# A minibinder against a Curtobacterium AbiEii/AbiGii toxin family protein

The binder covered a surface of loops, short strands and helices on a Curtobacterium nucleotidyl transferase of the AbiEii/AbiGii toxin family. All structures and effects on binding described here were computed, and none was measured.

Target sequence, possibly a single domain: MPAPEYVMVAIEQQIADKVAAMMERSHGGDGRSSRAKDLVDLALIAQNLPCDAGLLRDALEVQITTRGLDPFVQVDASDSIQRTFATVAKKAPDLRITWQDAVALTNRMVGPVLTGAIAAGRWDPQWGAWR

Starting binder, 87 residues: SEKETVLVKLKLKPPDENGESSVSLRIGAGEEEKEYTSRADVRKLLEEWLSSGKVTEDSSKDRLREILEAVDDPEAGGTYIMNLDIN

Structure prediction before any mutation:
Amino acid sequence: MPAPEYVMVAIEQQIADKVAAMMERSHGGDGRSSRAKDLVDLALIAQNLPCDAGLLRDALEVQITTRGLDPFVQVDASDSIQRTFATVAKKAPDLRITWQDAVALTNRMVGPVLTGAIAAGRWDPQWGAWR
Amino acid sequence: SEKETVLVKLKLKPPDENGESSVSLRIGAGEEEKEYTSRADVRKLLEEWLSSGKVTEDSSKDRLREILEAVDDPEAGGTYIMNLDIN
Repeated sequence: MPAPEYVMVAIEQQIADKVAAMMERSHGGDGRSSRAKDLVDLALIAQNLPCDAGLLRDALEVQITTRGLDPFVQVDASDSIQRTFATVAKKAPDLRITWQDAVALTNRMVGPVLTGAIAAGRWDPQWGAWR
Repeated sequence: SEKETVLVKLKLKPPDENGESSVSLRIGAGEEEKEYTSRADVRKLLEEWLSSGKVTEDSSKDRLREILEAVDDPEAGGTYIMNLDIN
């Protein structure tokens, strides 16, 4: 039996969804702990999993268009994420990272793809670099 | 223009049932990649960064001191990730 579709969702699509969720502006909604969890998840992904630059670019473009996001070349953490990150990150106790470094790590991965500096290649999570 | 941002990853595993522990510090800077696997070498590197003036931001220095404390703590574990601007 093939695995369920959710188990097979490409990591590039997951990255793009979380980046888009962080960059989305919502009216008065409380996504504070959910949005901080997206940043924790992005840091865990960038630390542990490879991904493809072309697939990531495509996934990001779809999410930006579908959600109607203003253009951006980097991910930023909202004040809500900054305030709540440490508490939410406790659910990943083996990862010791500040929200500042989680944003920086995420941007090492997605920034070059967003700007077009990397058009092809594979993310090396062991060294935090595109190959 | 002389600034270089490096990714620093420190993995600490506290002693297991057999008393075995480990340290790994990885530094990625452009095409240069270095790994240190002894606590003495890791401590020496971090102390050099703090004393040499290569790391100038106060928040980065504070985080390096925190990491040094973790390296010296025999029960510390986890993965510490930071981005440092090295001059």

The binder's fourth strand paired with the target backbone at Asp94 and Arg96 and reached the helix carrying Asp101, Ala104, Leu105 and Arg108. Its other strands faced Gln47 and the stretch from Pro125 to Arg131. Throughout, Gln47 and residues numbered 94 or higher belong to the target, and all others to the binder. Each mutant was built from, and compared with, the best design so far, called the incumbent.

## The strands facing Trp127 and sites outside the interface

The first mutant was Ile27Leu + Gly28Asn, in the second strand, where both original residues grazed Trp127 and the glycine also brushed Arg108. It was predicted to bind more tightly and became the incumbent. Leu27 remained peripheral, while Asn28 hydrogen-bonded to the backbone of Trp127 and Gly128. The added amide was the likelier cause, although it was not tested alone.

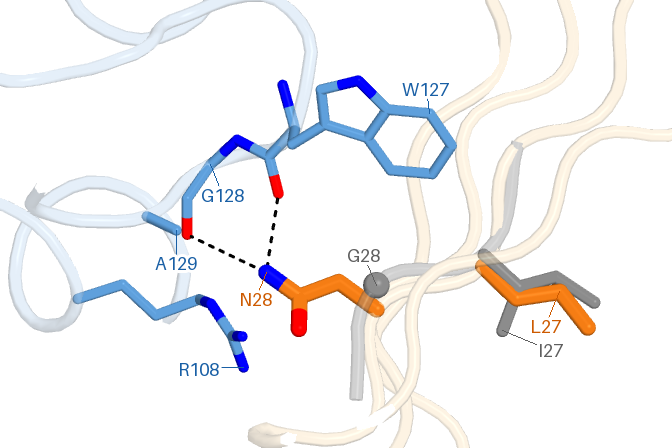
Gly28Asn and Ile27Leu near Arg108, Trp127, Gly128 and Ala129, with old side chains gray, new ones orange and target residues blue. Throughout, dashed lines are the polar contacts of just the one model drawn; the discussion ignores those that don't recur across predictions.

Asn28Leu replaced that hydrogen-bonding amide with a hydrocarbon of similar size. The result was a predicted loss. Leucine made only glancing contacts, and packing slipped between Leu7 and Leu105 and between Lys9 and Gln47. The exposed target backbone apparently favored a polar partner.

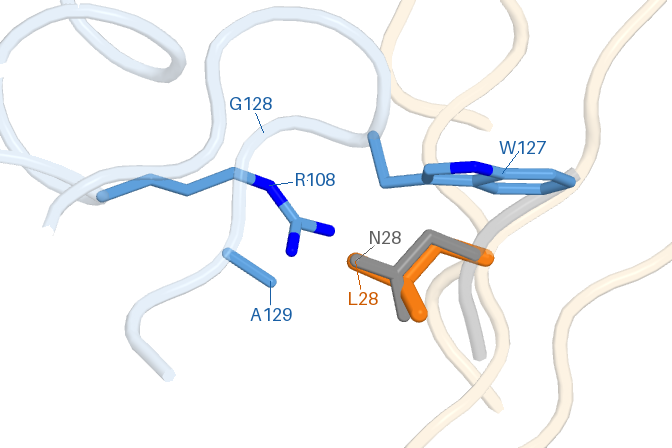
Asn28Leu beside Arg108, Trp127, Gly128 and Ala129.

Leu7Asp + Gly77Leu altered a first-strand leucine resting on Leu105 and Arg108, and a loop glycine that skimmed Arg96. The pair was predicted to diminish binding sharply, and no reliable bound structure emerged. A charge against Leu105 could have been costly, as could losing glycine's flexibility.

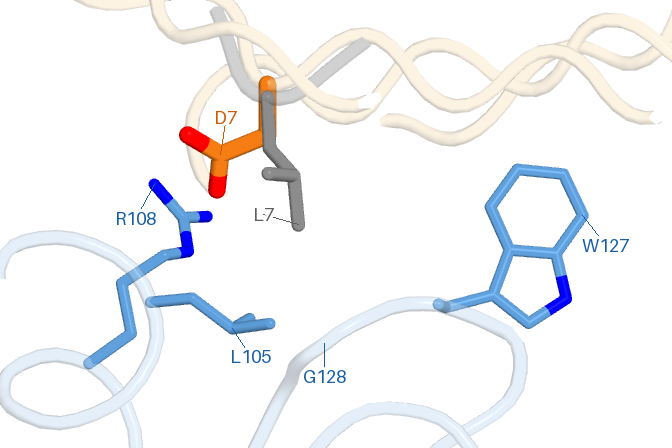
Leu7Asp, overlaid on the earlier design's pose, with Leu105, Arg108, Trp127 and Gly128.

Glu20Lys + Ile67Met changed a loop residue and a second-helix residue, neither in steady contact with the target. The combination was predicted to boost binding and was carried forward. The new side chains also stayed clear of the target, so contacts did not explain the gain.

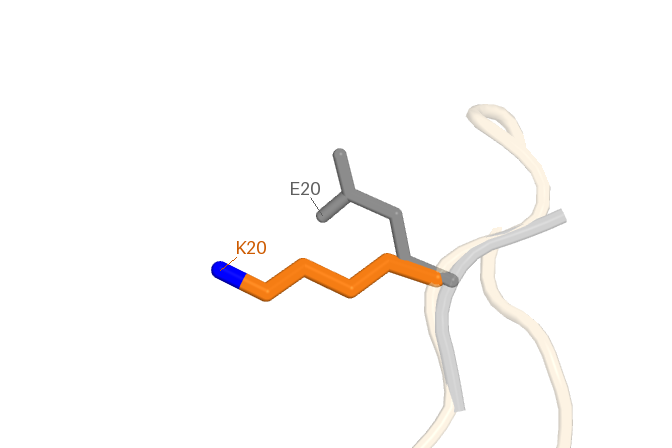
Glu20Lys, with no target residue near enough to draw.

In Leu7Phe + Glu33Ser, the leucine had lain against Leu105, Arg108 and Gly128, while the third-strand glutamate had touched Trp127 and formed a salt bridge with Arg131. Predicted binding was essentially unchanged, and the incumbent stayed. Phe7 additionally reached Trp127, Ser33 gave up the salt bridge, and hydrogen bonds from Lys9 and Asn28 rearranged. These effects may have offset one another.

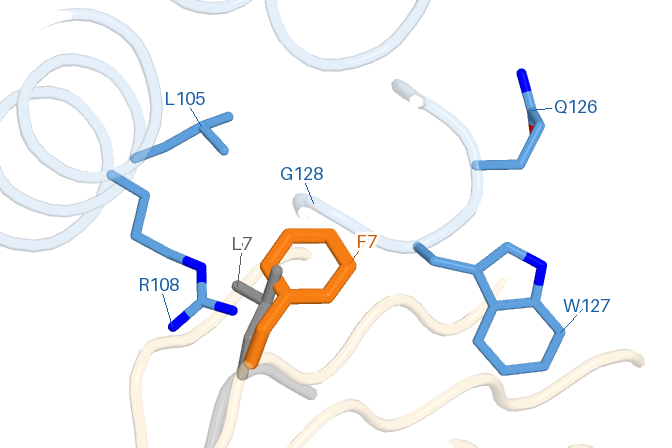
Leu7Phe with Leu105, Arg108, Gln126, Trp127 and Gly128.

Leu7Ile + Asn28Phe changed the same leucine along with the asparagine bonded to the Trp127 backbone. A large predicted loss followed, with no dependable placement of the binder. Removing the amide was a plausible cause, given Asn28Leu, but isoleucine's branching near the backbone could also have contributed.

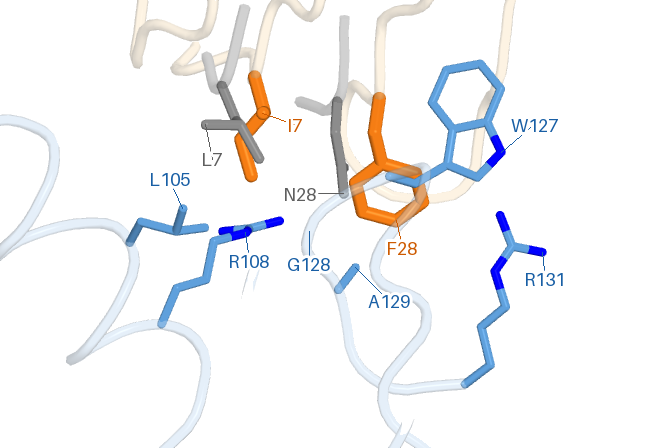
Leu7Ile and Asn28Phe with Leu105, Arg108, Trp127, Gly128, Ala129 and Arg131.

## The fourth strand, the target helix and the flanking strands

Asn83Phe replaced a fourth-strand residue that touched Ala104 and hydrogen-bonded to Asp101 through both side chain and backbone. This mutant was predicted to bind more tightly and took over as incumbent. Phe83 kept the backbone bond and spread across Asp101, Ala104, Leu105 and Arg108, while Asn28 gained a bond to Arg108. Leu7 and Ile81 lost contact with Leu105, and Lys9 with the Gln126 backbone. Covering the helix's nonpolar atoms probably outweighed these losses and that of the side-chain bond.

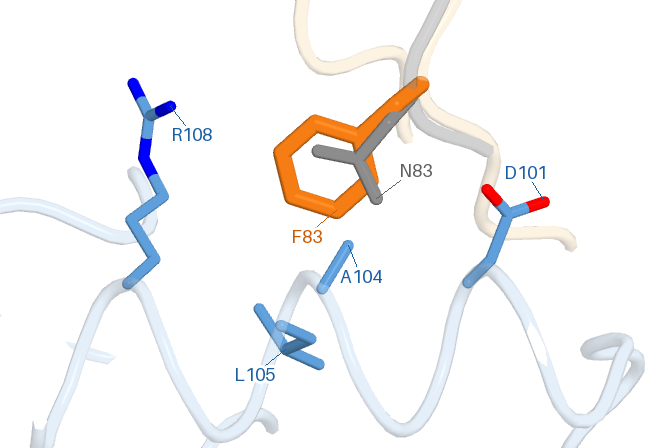
Asn83Phe against Asp101, Ala104, Leu105 and Arg108.

Phe83Trp enlarged the ring lying on that helix. It was predicted to diminish binding greatly. Tryptophan retained the backbone bond but missed Leu105; Leu7 also left Arg108, and Lys9 lost its hydrogen bond to Gln47. The indole seemed too large to fit without disturbing its neighbors.

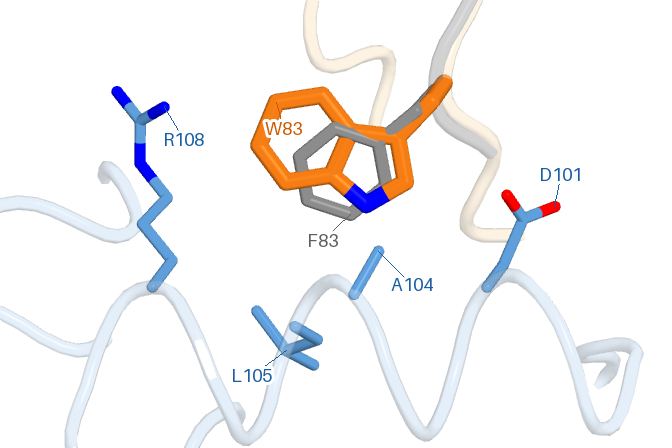
Phe83Trp against Asp101, Ala104, Leu105 and Arg108.

Asn28Tyr + Thr79Leu changed the asparagine bonded to Arg108 and the Trp127 backbone, and a threonine whose backbone paired with Asp94 and Arg96. The mutant was predicted to bind much more weakly. Leu79 preserved the pairing and reached Gln47, whereas Tyr28 traded its hydrogen bonds for contact with Arg108 and Ala129. This fitted a preference for asparagine at 28, without clearing Leu79.

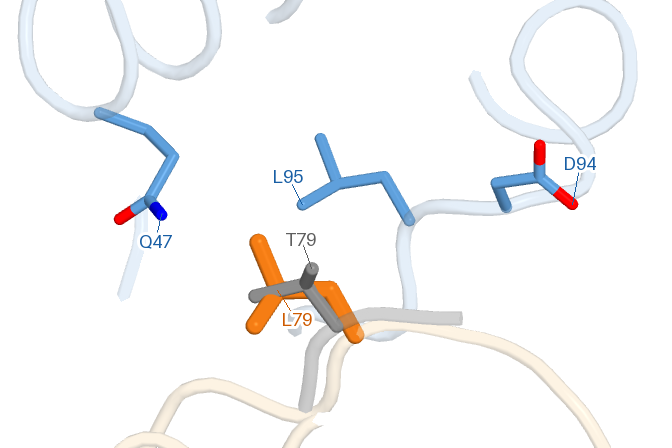
Thr79Leu with Gln47, Asp94 and Leu95.

Glu33Phe removed the glutamate that touched Trp127 and paired with Arg131. It was predicted to diminish binding. The ring lay against Trp127 and Ala129, which apparently did not repay the lost salt bridge. Because serine had been tolerated alongside Phe7, ring bulk may also have mattered.

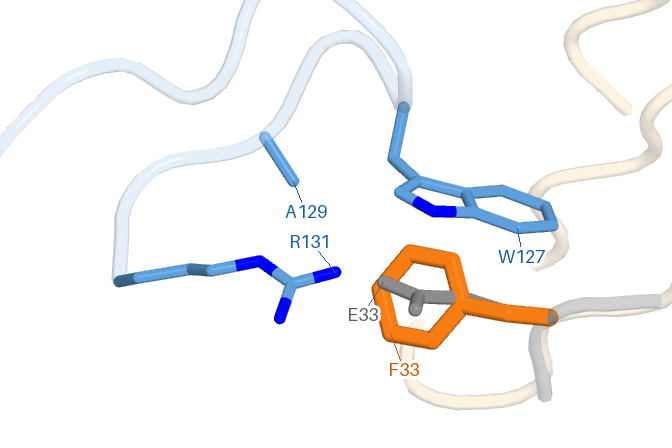
Glu33Phe with Trp127, Ala129 and Arg131.

Phe83Tyr added a hydroxyl to the ring covering Asp101, Ala104, Leu105 and Arg108. The predicted loss was large. Tyr83 gained a hydrogen bond to the Ala104 backbone but no longer rested on Arg108. Accommodating the hydroxyl may have shifted the ring, although the modest contact changes hardly explained so steep a drop.

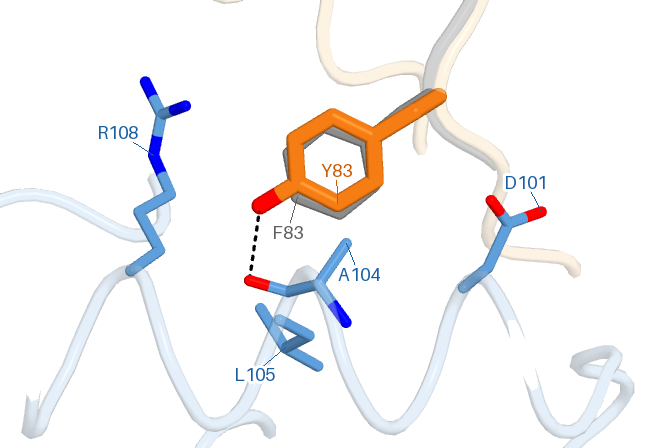
Phe83Tyr against Asp101, Ala104, Leu105 and Arg108.

## Across the binder's sheet and second helix

Arg26Met + Arg63Met replaced a second-strand arginine that bonded to Gln126 and lay on Trp127, and a second-helix arginine bonded to the Arg96 backbone. Predicted binding hardly moved, and neither mutation was kept. Met26 rested on Gln126 and Trp127, and Met63 on Arg96, suggesting that nonpolar contact could substitute for the hydrogen bonds.

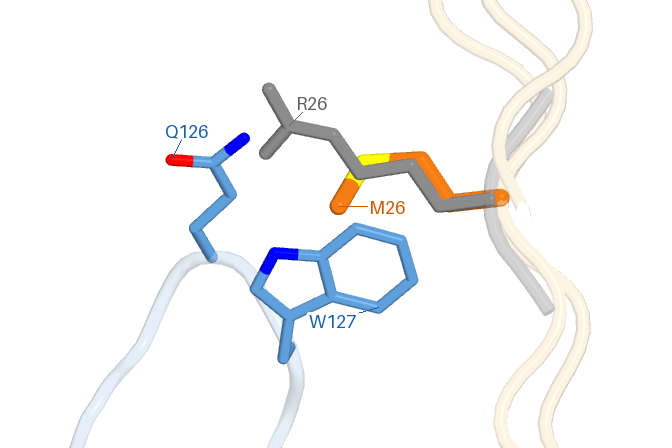
Arg26Met with Gln126 and Trp127.

Ser24Thr + Arg26Lys changed a serine without steady target contact and the same arginine at Gln126 and Trp127. The prediction matched the incumbent, which was retained. Thr24 stayed out of the interface, and Lys26 touched Trp127 without bonding to Gln126. That bond again appeared dispensable.

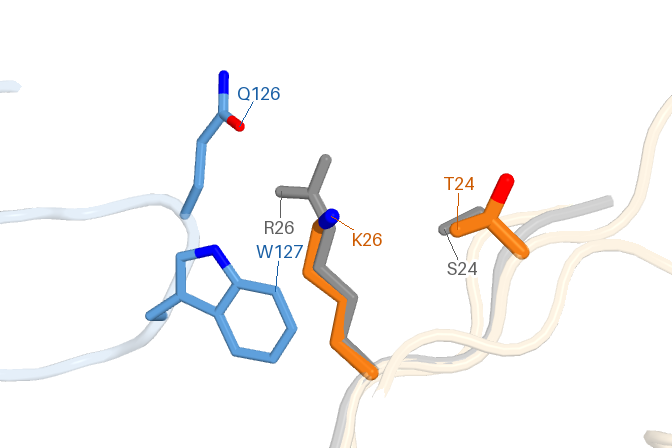
Arg26Lys and Ser24Thr near Gln126 and Trp127.

In Glu35Thr + Ile81Leu, the third-strand glutamate had leaned on Trp127, and the isoleucine had sat against Gln47, Leu95 and Ile97 while pairing with the Arg96 backbone. Much weaker binding was predicted. Thr35 scarcely reached Trp127; Leu81 kept the pairing and Ile97 but exchanged Gln47 and Leu95 for Leu105. Either the reduced cover of Trp127 or the altered shape at 81 could have been responsible.

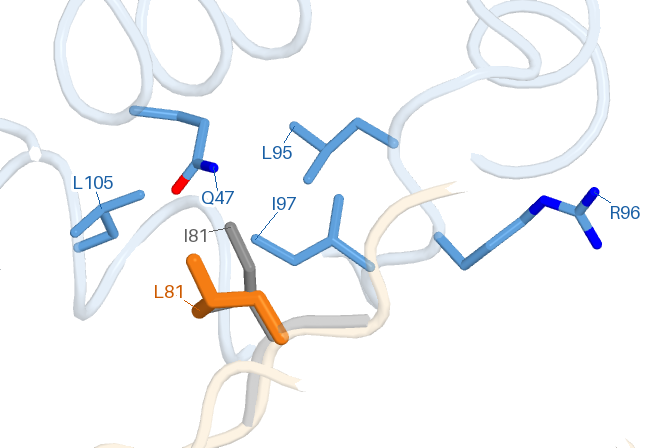
Ile81Leu with Gln47, Leu95, Arg96, Ile97 and Leu105.

Leu7Phe was then tested alone, at a point when the leucine rested only on Arg108. It produced no clear predicted gain or loss and was not adopted. The ring turned toward Trp127 and Gly128, and Asn28 lost its bond to Arg108, suggesting an even exchange of contacts.

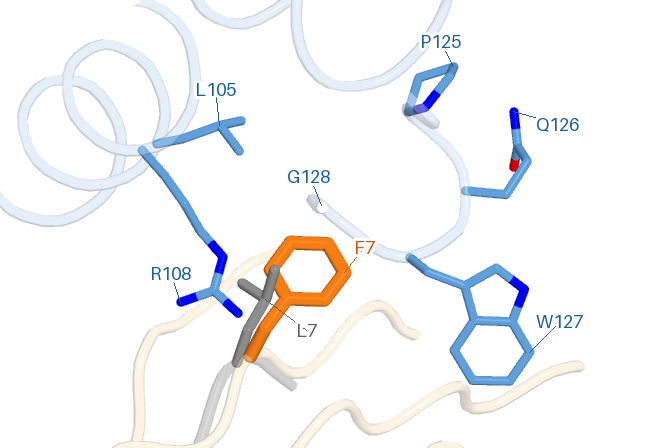
Leu7Phe with Leu105, Arg108, Pro125, Gln126, Trp127 and Gly128.

Glu35Tyr + Phe83Ile altered the glutamate on Trp127 and the ring spanning the target helix. The pair was predicted to diminish binding severely. Tyr35 only brushed Trp127, and Ile83 kept its backbone bond but packed against Ala104 alone. A new salt bridge between Arg63 and Asp101 did not compensate. Poorer helix coverage was a likely cause, though the change at 35 could have shared the cost.

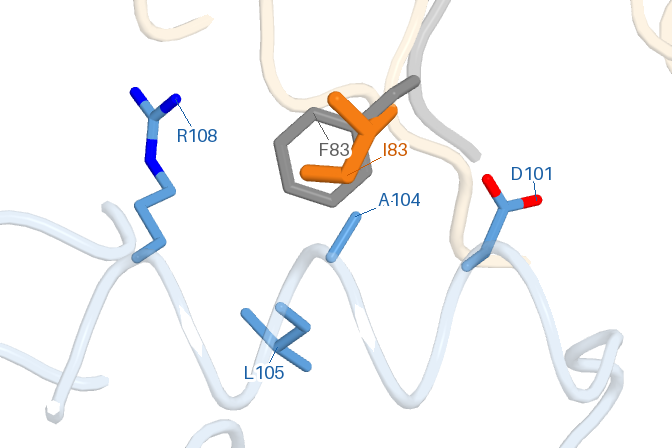
Phe83Ile with Asp101, Ala104, Leu105 and Arg108.

Arg26Met + Ile81Trp replaced the arginine at Gln126 and Trp127 and the isoleucine against Gln47, Leu95 and Ile97. Predicted binding remained level, so the incumbent stood. Met26 packed as before. Trp81 kept the strand pairing, lay against Gln47, Ile97 and Leu105, and hydrogen-bonded to Gln47 as Lys9 lost its own bond there. The indole seemingly took over part of the lysine's role.

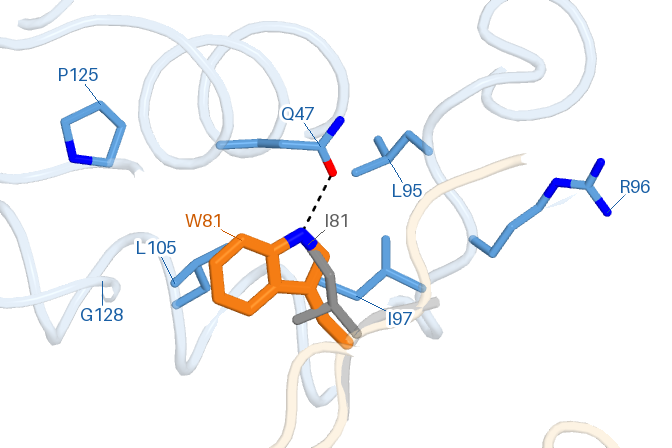
Ile81Trp with Gln47, Leu95, Arg96, Ile97, Leu105, Pro125 and Gly128.

## The complete interface

The best design carried Glu20Lys + Ile27Leu + Gly28Asn + Ile67Met + Asn83Phe. It was predicted to bind far more tightly than the starting binder, through a confidently modelled interface.

Final binder: SEKETVLVKLKLKPPDENGKSSVSLRLNAGEEEKEYTSRADVRKLLEEWLSSGKVTEDSSKDRLREMLEAVDDPEAGGTYIMFLDIN

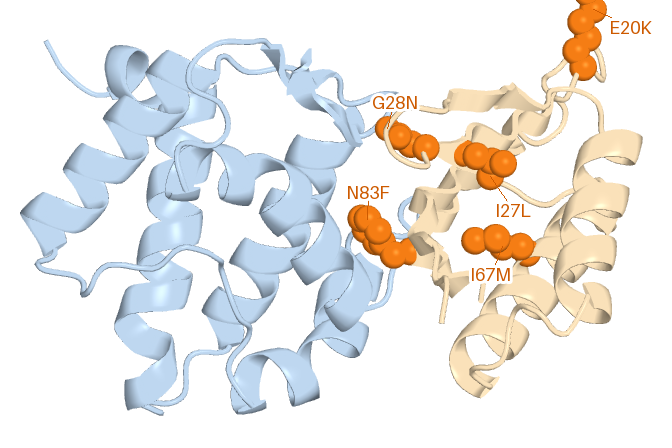
The final complex, with the target pale blue, the binder pale orange and side chains differing from the start as orange spheres.

The predictions favored a fourth strand paired through Thr79 and Ile81 with the target backbone at Asp94 and Arg96, with Tyr80 on Arg96 and Lys9 bonded to Gln47 and Pro125. On the target helix they favored phenylalanine at 83, and disfavored tryptophan, tyrosine and, in a paired mutant, isoleucine. At 28 they favored a small polar amide able to reach Arg108 and the Trp127 backbone; every mutant with leucine or an aromatic ring there lost ground.

Glutamate was preferred to phenylalanine at 33, opposite Arg131, and was the safer choice at 35 beside Trp127, although that position was never changed alone. Position 26 accepted long side chains lying on Trp127, charged or not. Position 7 tolerated leucine or phenylalanine, and 81 isoleucine or, alongside Met26, tryptophan. Aspartate or isoleucine at 7 and leucine at 77, 79 or 81 appeared only in paired mutants with large predicted losses, so the predictions favored avoiding them without establishing their individual cost.